A glycine just past the end of a helix marks this site on the target, a DUF6455 domain-containing protein from Pleomorphomonadaceae. With no side chain, it leaves its backbone open to a partner, here a 93-residue minibinder. Every structure and outcome below is a computer prediction, untested in the laboratory.

Target: MTDRPNIDTAIPHLMGRMASTLGINPAEAFDPATIEAAAERCTHCPDVAACREWLDLAAIRGADRPPELCANHDLFEKAGQIETI

Starting binder: SLSKEEFYEIFEKIFRENKEEFKEMMRDAFKENGLEASEEEVEKALKEAKKKAFSAMEFNYENGFIDDEEDLYYNVKNFMRVQIRKIVEKLAQ

The predicted pose of the binder on its target:
């Protein structure tokens, strides 16, 4: 029995799921400082519940673009466009 | 949280258990792109997609982006869906 809810919101695993959902390998797409900043933005996201809901839906059907609610929206959208084009 | 050994074992388990689904997704991607693919070509493309997925998941694991076995499962399946499409689209160019 551990403190689960705060660990989930304080750990940037949702950033990893976002990247995977969009088919982005962060090591290939970003330098380490960018990855660290992106993970930090995720830990402070005001819409964590909405992010999880979006990711749950995207896990079933996939997604081509990050949701507009994502604090890293521009980062992931640019990376996804480059790989797609 | 997963040990490195658990990560490797679970990654291989996910791929093994879902291999037929990934192969069907690969066949569908070839068909959607107007390509015919033998089973050998499907297996080769799948091996390439698996290699890319492993690289991404290993990075995510090392950076603390993988929470547990269920999280790894969804990361792998989501990434594979996109990689299968990308690999076949590249072959169609």
């Amino acid at each position: 029995m551990t403190d689960r809810p705060n660990i989930d919101t304080a750990i940037p695993h949702l950033m990893g799921r976002m990247a995977s959902t969009l088919g982005i390998n962060p090591a290939e797409a970003f330098d380490p400082a960018t990855i660290e900043a992106a993970a930090e933005r995720c830990t402070h996201c005001p819409d964590v519940a909405a992010c999880r809901e979006w990711l749950d839906l995207a896990a079933i059907r996939g997604a081509d673009r990050p949701p507009e609610l994502c604090a890293n929206h521009d980062l992931f959208e640019k990376a996804g466009q480059i790989e797609t084009i | 949280s997963l040990s490195k050994e658990e990560f490797y074992e679970i990654f291989e388990k996910i791929f093994r258990e879902n291999k037929e689904e990934f192969k069907e997704m690969m066949r569908d991607a070839f068909k959607e792109n107007g390509l015919e693919a033998s089973e050998e070509e499907v297996e080769k493309a799948l091996k390439e997609a698996k290699k890319k997925a492993f690289s991404a998941m290993e990075f995510n694991y090392e950076n603390g982006f993988i929470d547990d076995e269920e999280d790894l499962y969804y990361n792998v399946k989501n990434f594979m869906r996109v990689q299968i499409r990308k690999i076949v689209e590249k072959l169609a160019q």

The glycine is target G23. All substitutions are in the binder, and each candidate is compared with the parent, the best design so far.

## Candidate 1

Q: In helix 3, F79 lies against target S20 and G23 to N25, R81 grazes the loop around target G62, and V82 meets target L22 and G23. Are F79Y, R81D and V82N likely to reinforce the interaction?

A: No, they likely undermine it. No reliable complex emerges. Added polarity may suit the G23 patch poorly.

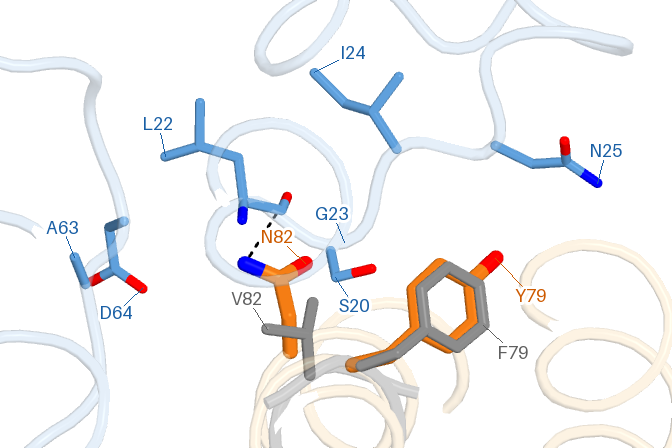
F79Y and V82N near target S20 and L22 to N25, with old side chains gray, new ones orange and target residues blue. The close-ups each come from a single predicted structure, whose polar contacts are dashed; only those that persist from model to model count as bonds in the text.

## Candidate 2

Q: Loop residue F65 rests on target P12, M15, G16, I35 and A39, Y74 brushes target R17, and F79 covers G23. Are F65Y, Y74D and F79L a predicted upgrade?

A: No, a predicted downgrade. The binder's placement becomes uncertain, and no single substitution can be blamed.

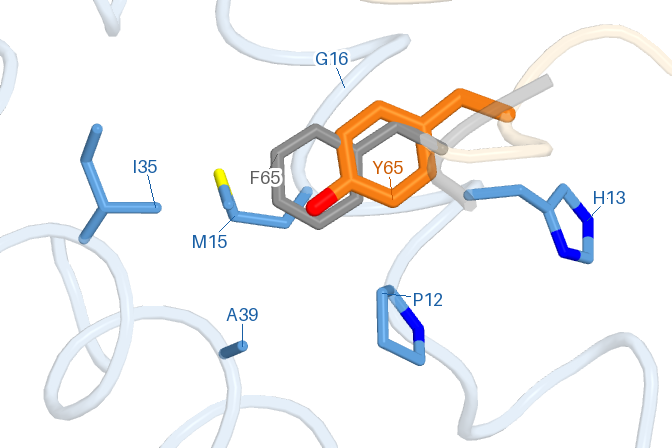
F65Y beside target P12, M15, G16 and I35.

## Candidate 3

Q: K52, in helix 2, has no lasting contact, and R81 has little. K86 hydrogen-bonds to the target's G23 backbone and pairs with its E83. With budget only for predicted binding gains, does the set K52R, R81K and K86R qualify?

A: It qualifies; predicted binding rises greatly, and this becomes the parent. R86 keeps the salt bridge and bonds to both the L22 and G23 backbones, plausibly because arginine offers more hydrogen-bond donors. R52 and K81 touch little, though none of the three is tested alone.

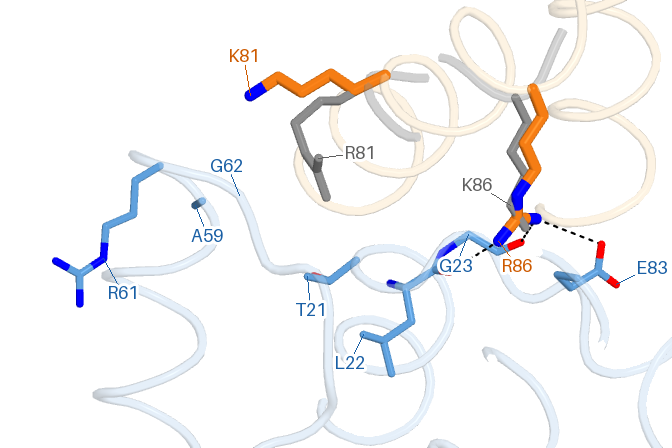
K86R and R81K with target L22, G23, A59 and E83.

## Candidate 4

Q: F59, in helix 2, sits on target P26, A27 and I35, while F79 and R86 meet G23. Is the interaction likely to be strengthened by F59W, F79S and R86S?

A: No, it is likely much weakened, with no dependable arrangement. The serines probably give up too much packing and charge pairing.

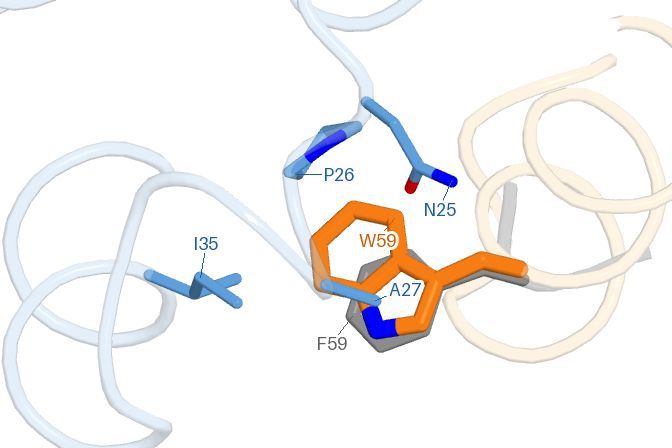
F59W, overlaid on the parent's pose, near target P26, A27 and I35.

## Candidate 5

Q: F59 covers target P26, V82 meets target L22, and R86 pairs with target E83. Do F59I, V82E and R86Y upgrade predicted binding?

A: No, they are a large predicted downgrade. The model cannot settle on a complex. Removing a positive charge and adding a negative one near E83 may contribute.

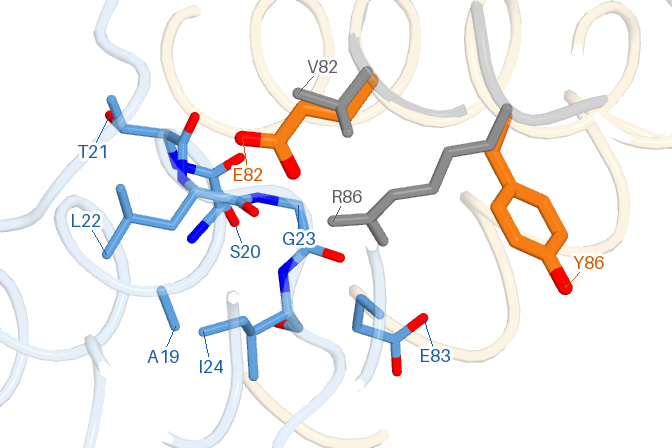
R86Y and V82E, overlaid on the parent's pose, near target L22, G23 and E83.

## Candidate 6

Q: In this parent, Y74 contacts target R17, L55 and A59, and hydrogen-bonds to T21 and the L55 backbone. If only predicted gains count, does Y74W qualify?

A: It doesn't; predicted binding falls. W74 merely skims R17. Tryptophan is bulkier and lacks the hydroxyl that presumably makes both bonds.

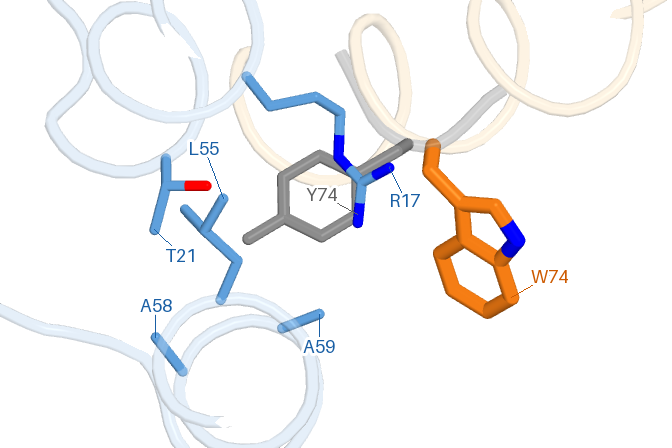
Y74W near target R17, T21, L55 and A59.

## Candidate 7

Q: Binder Q83, in helix 3, hydrogen-bonds to the target's G23 backbone. Is Q83H likely to reinforce the interaction?

A: Yes, it likely does, and H83 is carried forward. It keeps the bond and also rests against G23, suggesting that a flat ring suits the exposed backbone.

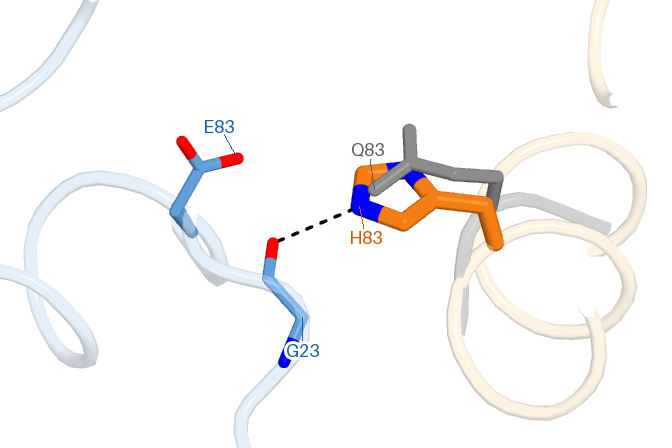
Binder Q83H beside target G23 and E83.

## Candidate 8

Q: Y74 still bonds to target T21 and L55. With H83 in place, is Y74W a predicted upgrade?

A: No, it is again a predicted downgrade. W74 lies against R17 but loses both hydrogen bonds, and that packing apparently cannot compensate.

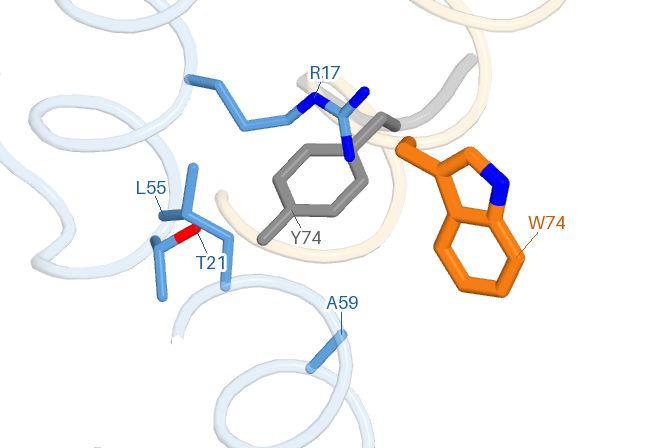
Y74W with target R17, T21, L55 and A59.

## Candidate 9

Q: N75, in helix 3, touches and hydrogen-bonds to target S20. On a budget reserved for predicted gains, does N75I qualify?

A: It doesn't; predicted binding drops sharply, and no convincing complex forms. Isoleucine's side chain cannot hydrogen-bond, which may leave the serine hydroxyl covered but unpartnered.

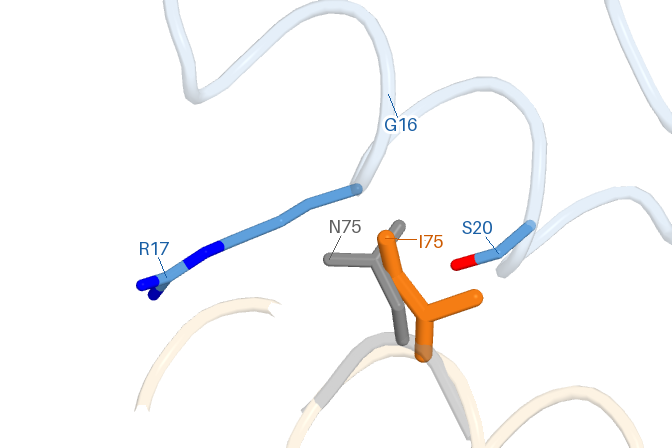
N75I near target G16, R17 and S20.

## Candidate 10

Q: A56 touches target N25, F59 and F65 share target I35, and K81 bonds to the target's I60 backbone. Are A56E, F59Y, F65W and K81Y likely to strengthen the interaction?

A: No, they likely undermine it severely. The binder has no trustworthy placement, so contacts cannot identify the cause.

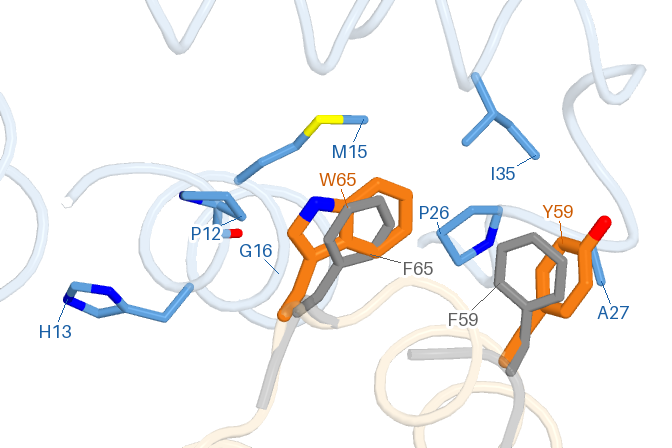
F65W and F59Y, overlaid on the parent's pose, near target P12, M15, P26 and I35.

## Candidate 11

Q: N60, in helix 2, grazes target G16, S20 and P26, and F65 covers target P12 and M15. K81 bonds to target I60, and R86 to target L22, G23 and E83. Are N60F, F65W, K81R and R86K a predicted upgrade?

A: Yes, an upgrade in the model, and all four enter the parent. F60 settles onto G16, A19 and P26, and W65 adds P26 to its contacts. R81 bonds to the target's A59 backbone, while K86 retains only the salt bridge. Fuller cover of a nonpolar patch probably outweighs the lost bonds, though the credit cannot be divided.

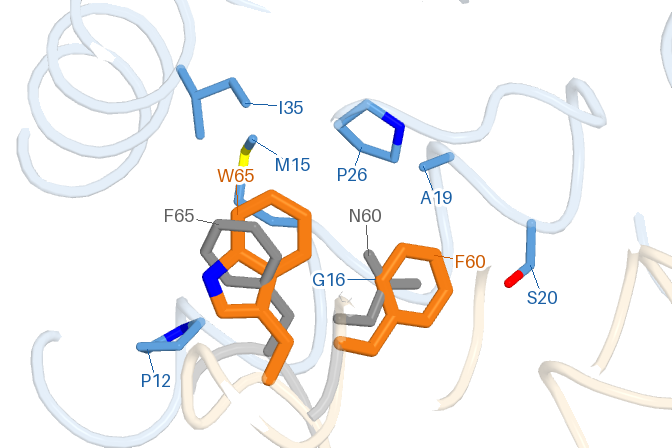
F65W and N60F against target P12, M15, G16, A19 and P26.

## Candidate 12

Q: S55, in helix 2, bonds to target N25, Y74 bonds to target T21 and L55, and F79 and V82 cover G23. If only predicted gains earn a place, does the set S55E, Y74F, F79H and V82A qualify?

A: It doesn't; predicted binding falls steeply. E55 approaches the like-charged target E28, and F74 loses both hydrogen bonds. H79 bonds to S20 but leaves I24 and N25, and A82 hardly reaches the target. Any of these could contribute.

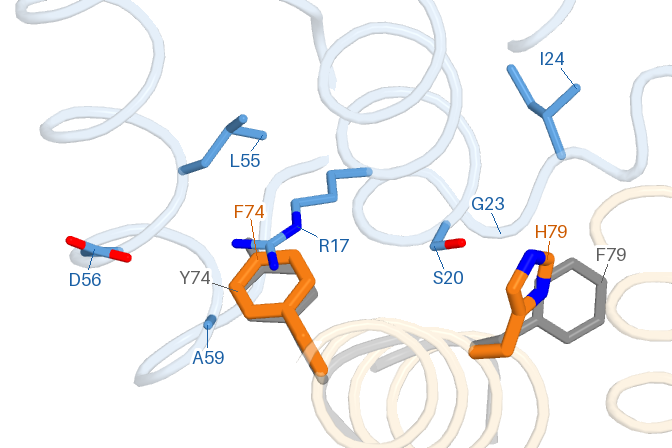
F79H and Y74F near target R17, S20, G23 and A59.

## Candidate 13

Q: A45, in helix 2, has no stable target contact, Y74 bonds to target T21 and L55, and V82 meets target L22 and G23. Are A45L, Y74W and V82A likely to reinforce the interaction?

A: No, they likely weaken it. Neither L45 nor W74 holds a contact, A82 keeps only L22, and binder D71 loses its salt bridge to target R17. The thinner interface may explain the decline.

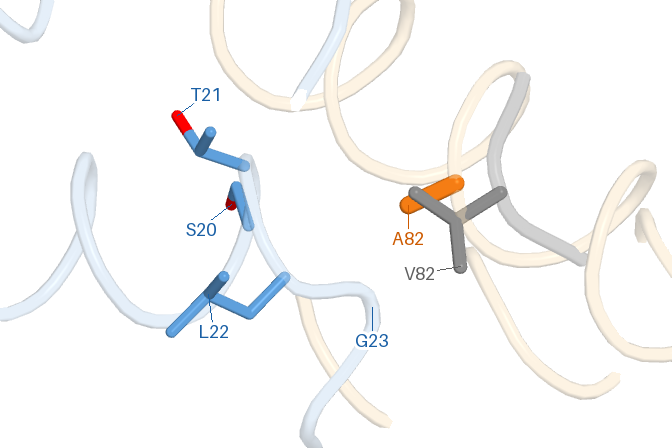
V82A beside target S20, T21, L22 and G23.

## Candidate 14

Q: V82 fits against target L22 and G23. Is V82A alone a predicted upgrade?

A: No, a large predicted downgrade. A82 scarcely touches the surface, and neighbouring H83 loses its hold on G23. Valine's branched, nonpolar bulk seems to seat this part of helix 3.

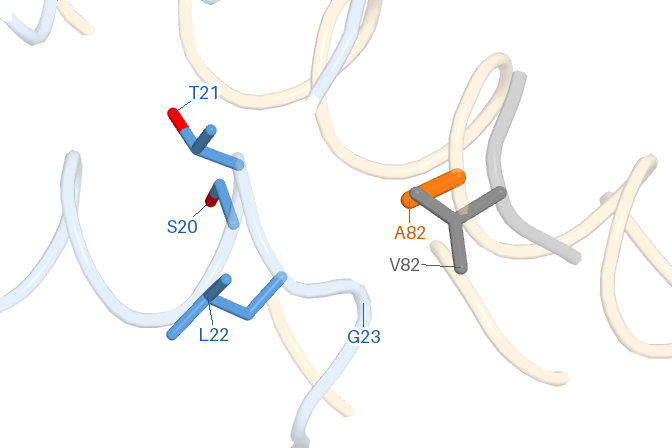
V82A near target L22 and G23.

## Candidate 15

Q: D71, in helix 3, touches target H13 and forms a salt bridge with R17. With funds only for predicted gains, does D71I qualify?

A: It doesn't; predicted binding drops greatly. I71 touches both residues but cannot pair with the arginine's charge, the likely source of the loss.

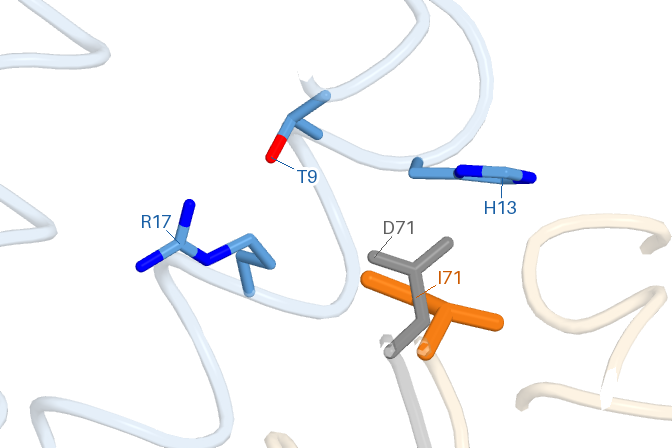
D71I beside target H13 and R17.

## Candidate 16

Q: A45 makes no lasting contact with the target. Is A45L alone likely to strengthen the interaction?

A: No, it likely weakens it greatly. L45 makes none either, so contacts do not explain the result. An effect on the binder's own fold is possible.

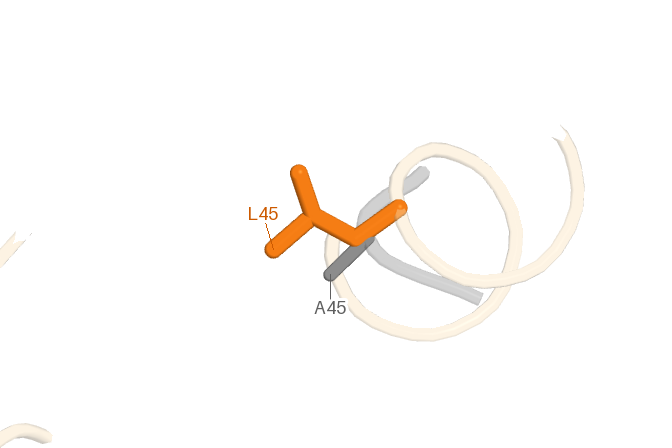
A45L, with no target residue close enough to draw.

## What the predictions favor

Candidate 11 is the best overall, predicted to bind far better than the start. It carries K52R, N60F, F65W and Q83H, with positions 81 and 86 back at their original residues.

Final binder: SLSKEEFYEIFEKIFRENKEEFKEMMRDAFKENGLEASEEEVEKALKEAKKRAFSAMEFFYENGWIDDEEDLYYNVKNFMRVHIRKIVEKLAQ

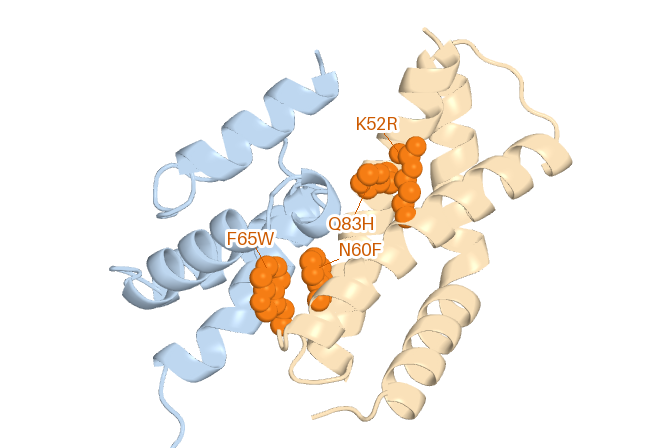
The final complex, with the target pale blue, the binder pale orange and side chains that differ from the start as orange spheres.

The predictions favor aromatic binder residues F59, F60 and W65 over the nonpolar target patch around P12, M15, P26 and I35. Around target G23, they favor F79 and V82 for packing and H83 for a ring that also hydrogen-bonds. Support for the residues at 59, 60, 65 and 79 comes only from contacts and combined substitutions.

Polar target residues call for matching partners: binder D71 for R17, Y74 for T21 and the L55 backbone, and N75 for S20. Positive charges at binder 85 and 86 pair with target D64 and E83.

The predictions argue against isoleucine at 71 or 75, tryptophan at 74, alanine at 82 and leucine at 45, even though that last position has no steady target contact.